# Designing a nanobody against a DeoR-like helix-turn-helix protein

The starting design is a 114-residue nanobody that sits against a mostly helical patch near the N-terminus of its target, a DeoR-like protein with a helix-turn-helix domain from Bacteroidota. All structures and outcomes here are computed; none has been measured.

Target sequence: MLKGERQALILSKLQEDKKVLSSDLSMQLNVSEDTIRRDLKELASEGKLLKVHGGAIITSQNLYAYKENEIYDHDKKL

Starting design: QVQLQESGGGLVQAGGSLRLSCAASGSSTKMLTIGWYRQAPGKQREFVAISLKRGGFAAGSVKGRFTISRDNAKNTVYLQMNSLEPEDTAVYYCNVVLNGKAYWGQGTQVTVSA

This is the structural model for those sequences.
């Protein structure tokens, strides 16, 4: 499974569930938890999710999805 | 708590089709995220496809040939495999993760002859 495919799947699952756990993703996708943690770290650095203890949660409207001339708002509380 | 049963495997010639089923039973089986994996002899188990609540996601190596679907009334996920190639020969497994535990089916053999 390619990294880009795995990360797209993580975001799709996060969109449906609003929260994902690294341990659950590791077991579901049959990859190491370290691989999942690296994916979550990378996606968080790109603004596509919010890291939390043991996993990630969805961002409000994904701030990077706003157009360049729009004012982005503070994200929802965790 | 959850039991998974795969079916629909068999012998098929290259270019043929098969439909695999993964039936889930037990408590809290509705809307489960069920994945499909395969393992050829001497190789590691690899991801094939996963059924999300809405739609599905397939590995790039099978995208366009394999389609995943769900029947929530039967608690069953299907893997439609078209344009089969000898490289698709493997034991196919479904899985689910529920309450921090992984559940796997027993597997169904798919054999694609040249």
């Amino acid at each position: 499974m390619l990294k880009g495919e795995r990360q797209a799947l993580i975001l799709s699952k996060l969109q449906e569930d609003k929260k994902v756990l690294s341990s659950d993703l590791s077991m579901q996708l049959n990859v190491s938890e370290d691989t999942i943690r690296r994916d979550l770290k990378e996606l968080a650095s790109e603004g596509k999710l919010l890291k939390v203890h043991g996993g990630a949660i969805i961002t409000s409207q994904n701030l990077y999805a706003y157009k360049e001339n729009e004012i982005y708002d503070h994200d929802k509380k965790l | 708590q959850v039991q998974l049963q795969e079916s629909g495997g068999g012998l098929v010639q290259a270019g043929g089709s098969l439909r695999l089923s993964c039936a889930a039973s037990g408590s809290s089986t509705k809307m489960l995220t069920i994945g499909w994996y395969r393992q050829a002899p001497g190789k590691q188990r690899e991801f094939v496809a996963i059924s999300l609540k809405r739609g599905g996601f397939a590995a790039g190596s099978v995208k366009g040939r394999f389609t995943i679907s769900r029947d929530n009334a039967k608690n069953t996920v299907y893997l439609q495999m078209n344009s089969l190639e000898p490289e698709d020969t493997a034991v196919y497994y479904c899985n689910v993760v529920l309450n921090g535990k992984a559940y796997w089916g027993q597997g169904t053999q798919v054999t694609v002859s040249a």

Numbering runs sequentially along each chain, without an antibody scheme. The binder's CDR2 lies along target residues Glu5 to Asp17, while CDR3 covers target Asp24, Met27 and Gln28. From CDR1, binder Thr33 hydrogen-bonds to target Lys13. The framework also contributes, with Tyr37 against target Leu29 and Phe47 against target Met1 and Leu9.

## The CDR3 and CDR2 contact patches

The first design carries V97N, and predicted target engagement drops sharply relative to the start. Binder Val97 packs against target Asp24, Met27 and Gln28, whereas the Asn version has no reliable docked position. Those neighbours are partly polar, but their carbon atoms probably suit a compact hydrophobic partner better than an amide.

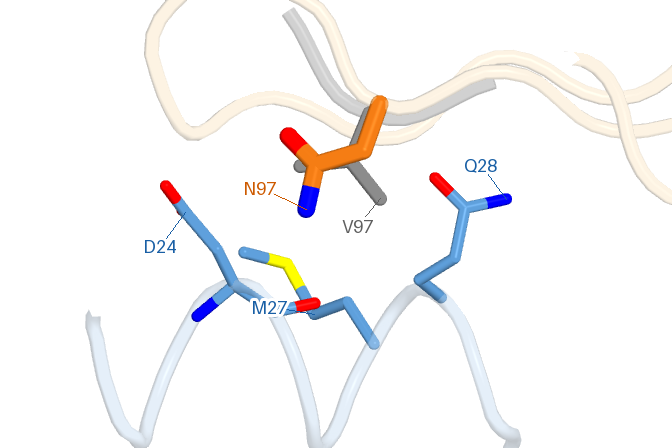
V97N on the earlier pose beside target Asp24, Met27 and Gln28, with the old side chain gray, the new one orange and target residues blue. In every panel, a dashed line is a polar contact in that particular model; some don't hold up in repeat predictions, and the text doesn't count them.

G55S makes the binder much stickier in the prediction, and it becomes the running best. Gly55 in CDR2 has no consistent contact, but serine hydrogen-bonds to target Glu16. A small hydroxyl is a natural donor for a carboxylate, and it may anchor the loop. Nearby packing also rearranges, with binder Leu52 reaching target Lys13 and binder Phe57 trading target Glu5 for Ser12.

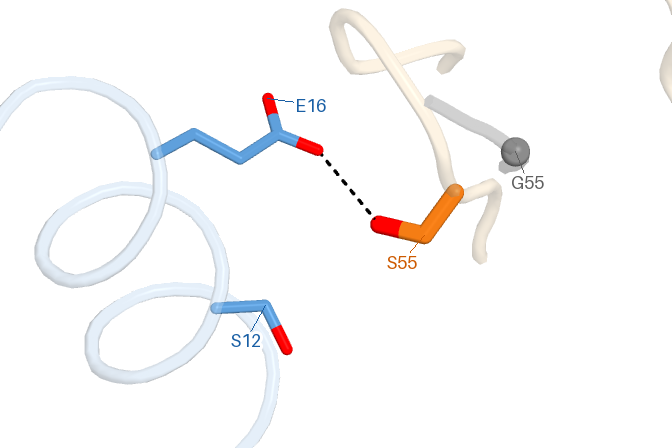
G55S with target Ser12 and Glu16.

L52Q leaves the modelled hold far looser than in the running best. Binder Leu52 rests on target Ser12, Lys13 and Glu16, and with glutamine the binder finds no convincing pose. The likely lesson is that leucine uses the hydrocarbon stems of these residues, which a polar tip covers poorly.

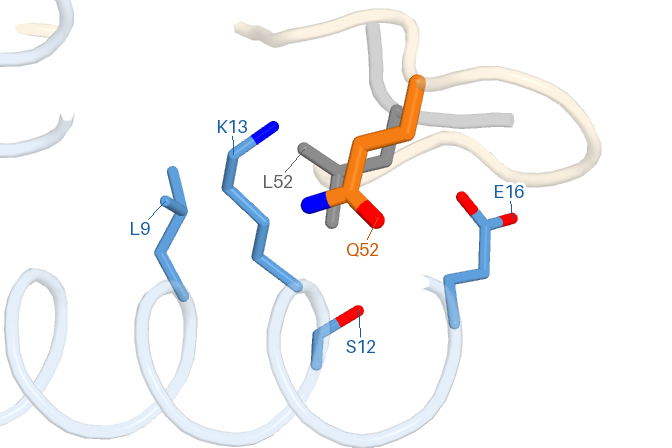
L52Q with target Leu9, Ser12, Lys13 and Glu16.

## Around target Gln28

When you put G35N into CDR1, predicted affinity falls steeply. Both residues only graze target Gln28, but the pose shifts, and binder Thr33, Ile50 and Asn95 lose contacts with that glutamine. New backbone hydrogen bonds to target Asn69 and Ile71 do not compensate. Position 35 may simply lack room for the added side chain.

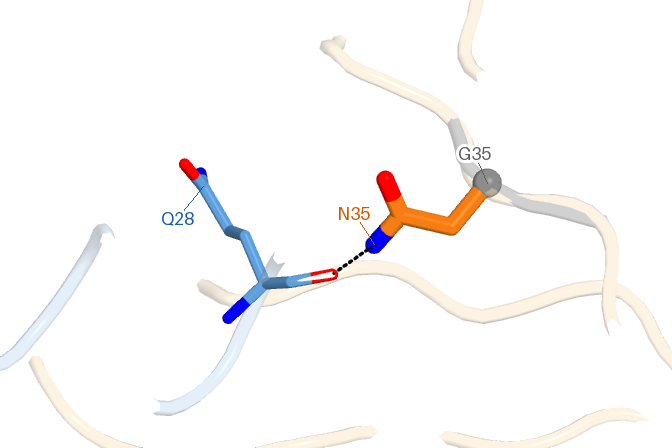
G35N near target Gln28, with the old binder laid onto the new pose.

Incorporating V96I leaves expected affinity about the same, so it is not kept. Either side chain in this CDR3 position just brushes target Gln28. The pose moves and binder Asn95 regains a hydrogen bond to the Gln28 backbone, with no clear benefit.

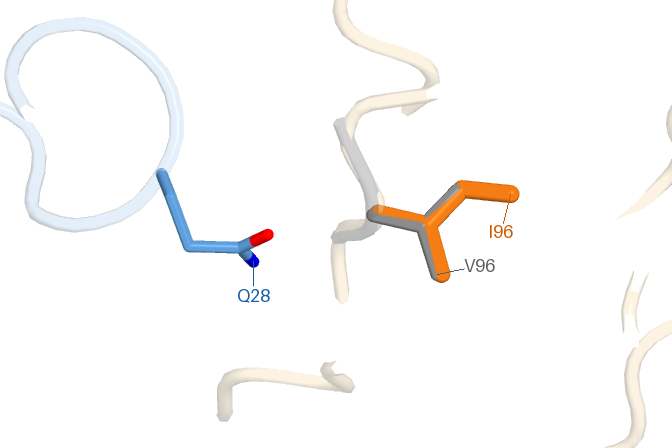
V96I near target Gln28, with the old binder laid onto the new pose.

Relative to the running best, V97T gives a far poorer predicted binder. Threonine has valine's shape and still packs on target Asp24, Met27 and Gln28. However, this position's backbone hydrogen bond to Gln28 disappears, the pose shifts, and binder Ala102 leaves target Met27. As with asparagine, added polarity seems to be the problem.

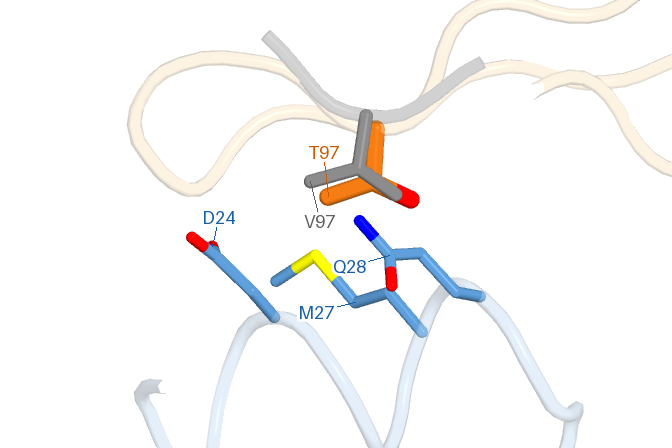
V97T with target Asp24, Met27 and Gln28.

## The Lys13 side and its surroundings

The next design combines L52M+A59T+V96Y+A102Y, and computed engagement is greatly reduced. Of leucine's three target partners, binder Met52 keeps only Lys13. Thr59 and Tyr96 lose their predecessors' faint contacts, while Tyr102 keeps the packing on target Met27 and adds a hydrogen bond to its backbone. The pose shifts, and binder Ser55 lets go of target Glu16. A disturbed CDR2 is a plausible cause, but no single edit can be blamed.

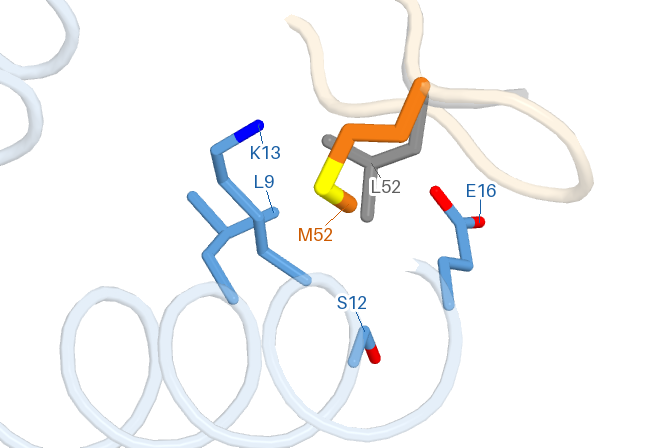
L52M with target Leu9, Ser12, Lys13 and Glu16.

T33D renders the binder stickier in the model and joins G55S in the running best. Binder Thr33 hydrogen-bonds to target Lys13 and packs on Gln28. Aspartate gives up that packing but forms a salt bridge with the lysine. It also lands near the like-charged target Asp17, so the attraction apparently outweighs the repulsion.

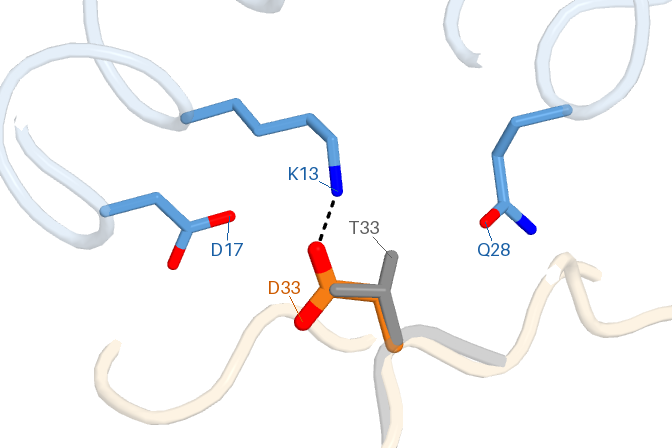
T33D with target Lys13, Asp17 and Gln28, the old binder laid onto the new pose.

With G35D, the predicted hold is much looser. Glycine only skims target Gln28, and the aspartate design cannot be placed on the target with confidence. Since neutral asparagine also fares badly here, crowding is a likelier common cause than charge.

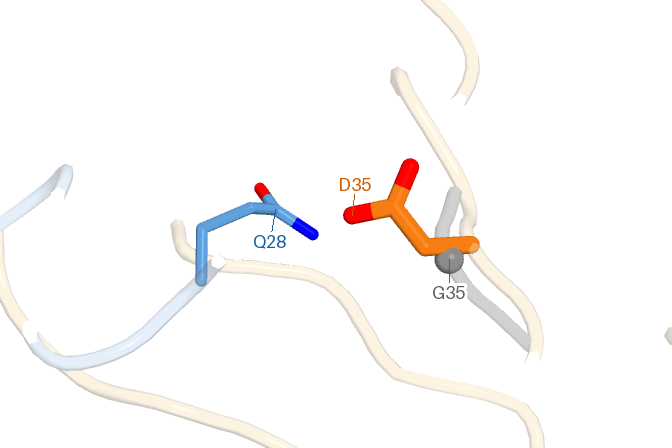
G35D on the earlier pose, near target Gln28.

## The edges of the interface

Put G100H into CDR3 and predicted affinity rises, so this edit is carried forward. Binder Gly100 hardly reaches target Asp24 and Met27, while histidine hydrogen-bonds to Asp24. Binder Asn95 also gains a bond to the target Met27 backbone. Much as at position 55, a glycine beside a target carboxylate gives way to a hydrogen-bond donor, which probably explains the gain.

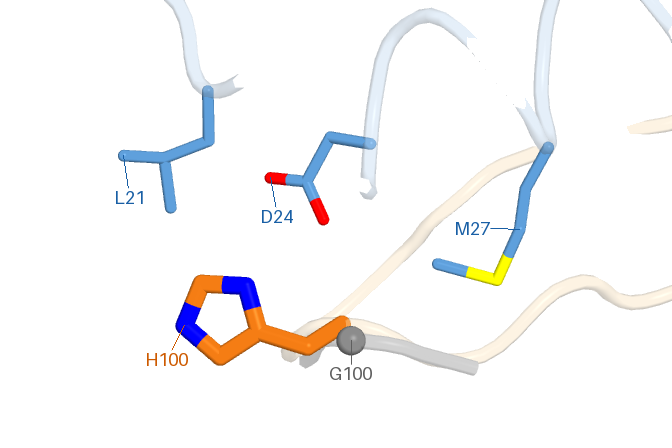
G100H with target Leu21, Asp24 and Met27.

Incorporating R54S is expected to reduce affinity. Binder Arg54 packs on target Glu16 and bonds to it through the backbone. Serine keeps that bond and adds another, but loses the packing, and binder Ser55 and Asn95 each lose a hydrogen bond. Arginine's length and positive charge may suit this acidic edge better.

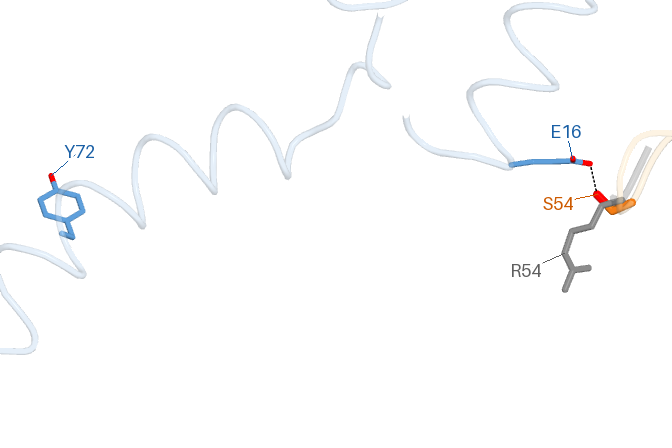
R54S with target Glu16 and Tyr72.

Compared with the running best, I34V gives an equivalent binder in the prediction and is set aside. Binder Ile34 has no lasting target contact, and valine only grazes target Gln28. A few backbone-mediated hydrogen bonds appear elsewhere, including one from binder Tyr37 to target Leu29, without changing the outcome.

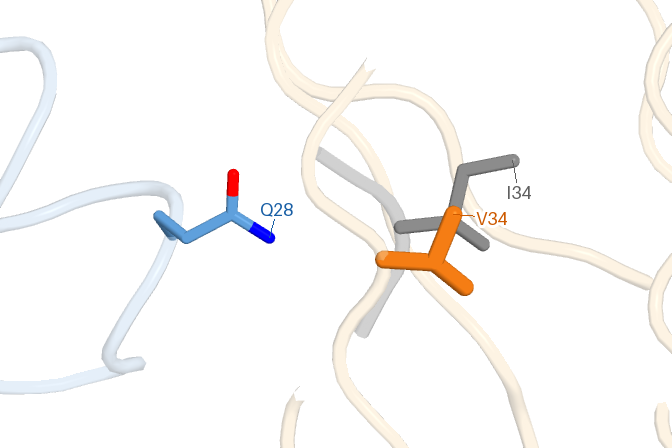
I34V near target Gln28.

For T29I+M31Y+I34V+L98F, modelled engagement improves, and all four edits enter the running best. Binder positions 29, 31 and 98 make no steady contact before or after, Val34 again just brushes target Gln28, and binder Asn95 loses its bond to target Met27. The contacts do not explain this gain. I34V alone is neutral, so the other edits or the combination may matter, perhaps by shaping the loops.

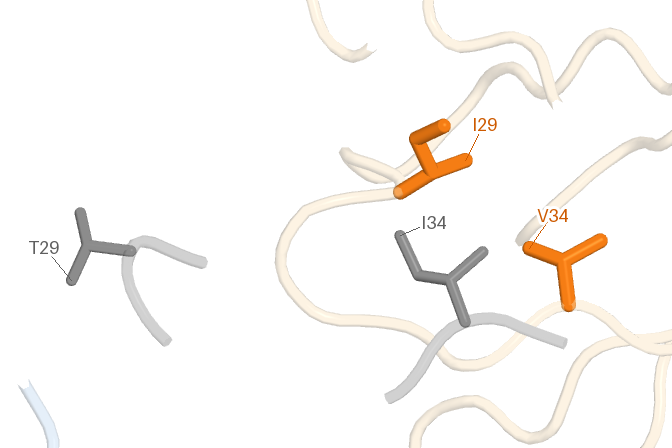
The binder edits I34V and T29I, with no target residue close enough to be drawn.

## The central contacts and the CDR3 flank

In this newer background, V97T makes the binder less sticky by prediction, though the drop is smaller than before. Threonine keeps the packing on target Asp24 and Gln28 and forms two hydrogen bonds with Gln28, but loses Met27. Polar bonds here seem a poor trade for valine's hydrophobic surface.

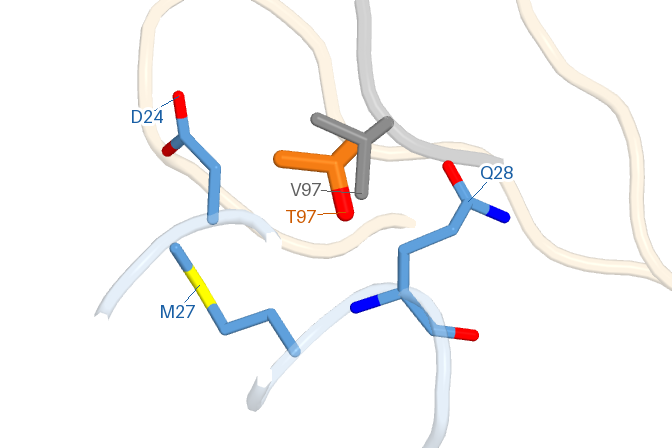
V97T in the newer background, with target Asp24, Met27 and Gln28.

D33G leaves the computed hold far looser. Binder Asp33 provides the salt bridge to target Lys13 and a backbone hydrogen bond to Gln28, and with glycine no dependable pose emerges. Any repulsion from target Asp17 would be gone, but so would the lysine's partner, and glycine may also loosen the backbone.

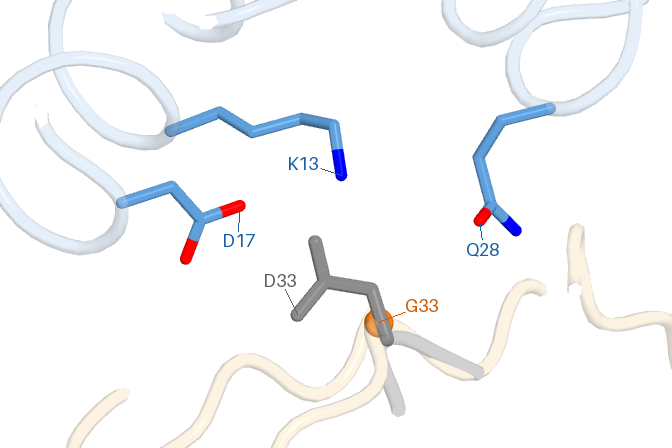
D33G on the earlier pose, with target Lys13, Asp17 and Gln28.

When L52I goes in, predicted affinity falls sharply. Binder Leu52 now packs on target Leu9, Ser12, Lys13 and Glu16, and isoleucine keeps only Leu9 and Lys13. Binder Lys53 and Arg54 both lose their backbone hydrogen bonds to target Glu16. The two isomers are similarly hydrophobic, so shape is the likely difference, as isoleucine branches closer to the backbone.

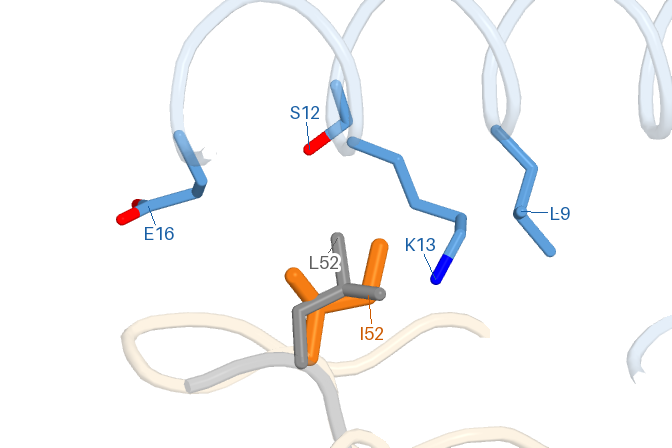
L52I with target Leu9, Ser12, Lys13 and Glu16.

Incorporating K101R makes little difference to expected affinity, and lysine stays. Both side chains keep a positive charge on the CDR3 flank and make only glancing contact with target Met27.

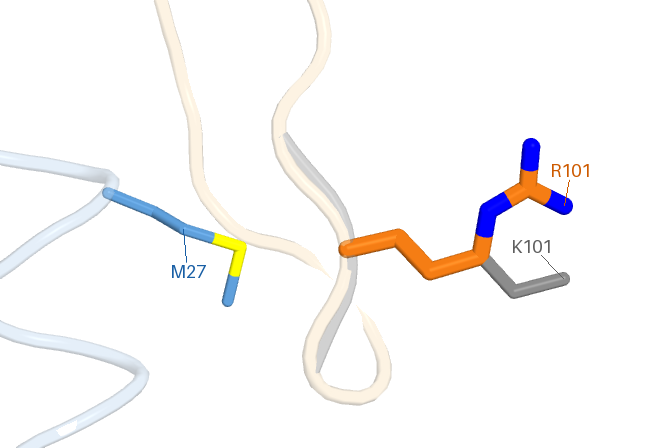
K101R near target Met27.

## What this target wants from a binder

The best design overall carries T29I+M31Y+T33D+I34V+G55S+L98F+G100H. It is predicted to bind far better than the start, with a confidently modelled interface.

Final design: QVQLQESGGGLVQAGGSLRLSCAASGSSIKYLDVGWYRQAPGKQREFVAISLKRSGFAAGSVKGRFTISRDNAKNTVYLQMNSLEPEDTAVYYCNVVFNHKAYWGQGTQVTVSA

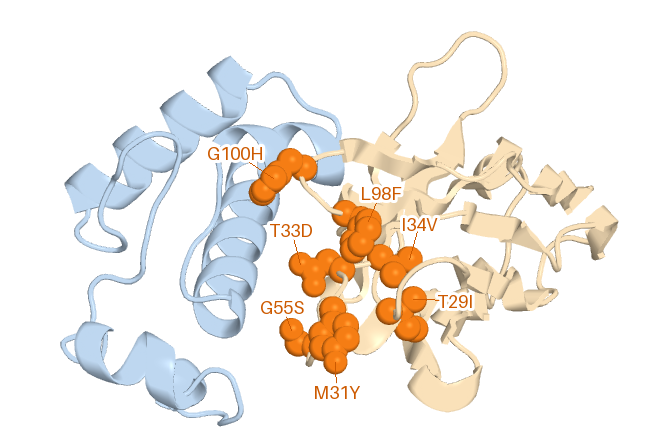
The final complex, with the target pale blue, the binder pale orange and the side chains that differ from the start as orange spheres.

The predictions favor two hydrophobic anchors on the binder: leucine at 52, against target Leu9, Ser12, Lys13 and Glu16, and valine at 97, against target Asp24, Met27 and Gln28. Around them, they favor partners for the target's charges: Asp33 for Lys13, Ser55 and Arg54 for Glu16, and His100 for Asp24.

Binder Tyr37, Phe47, Ile50 and Phe57 supply further packing, Lys53 pairs with target Asp17, and Asn95 bonds to target Gln28, although none of these is varied here. Positions 34, 96 and 101 tolerate the conservative swaps tried.

The predictions argue against polar side chains at 52 or 97, isoleucine at 52, and cutting back the side chains at 33 or 54. They also favor keeping glycine at 35, which hardly contacts the target yet accepts neither replacement tried.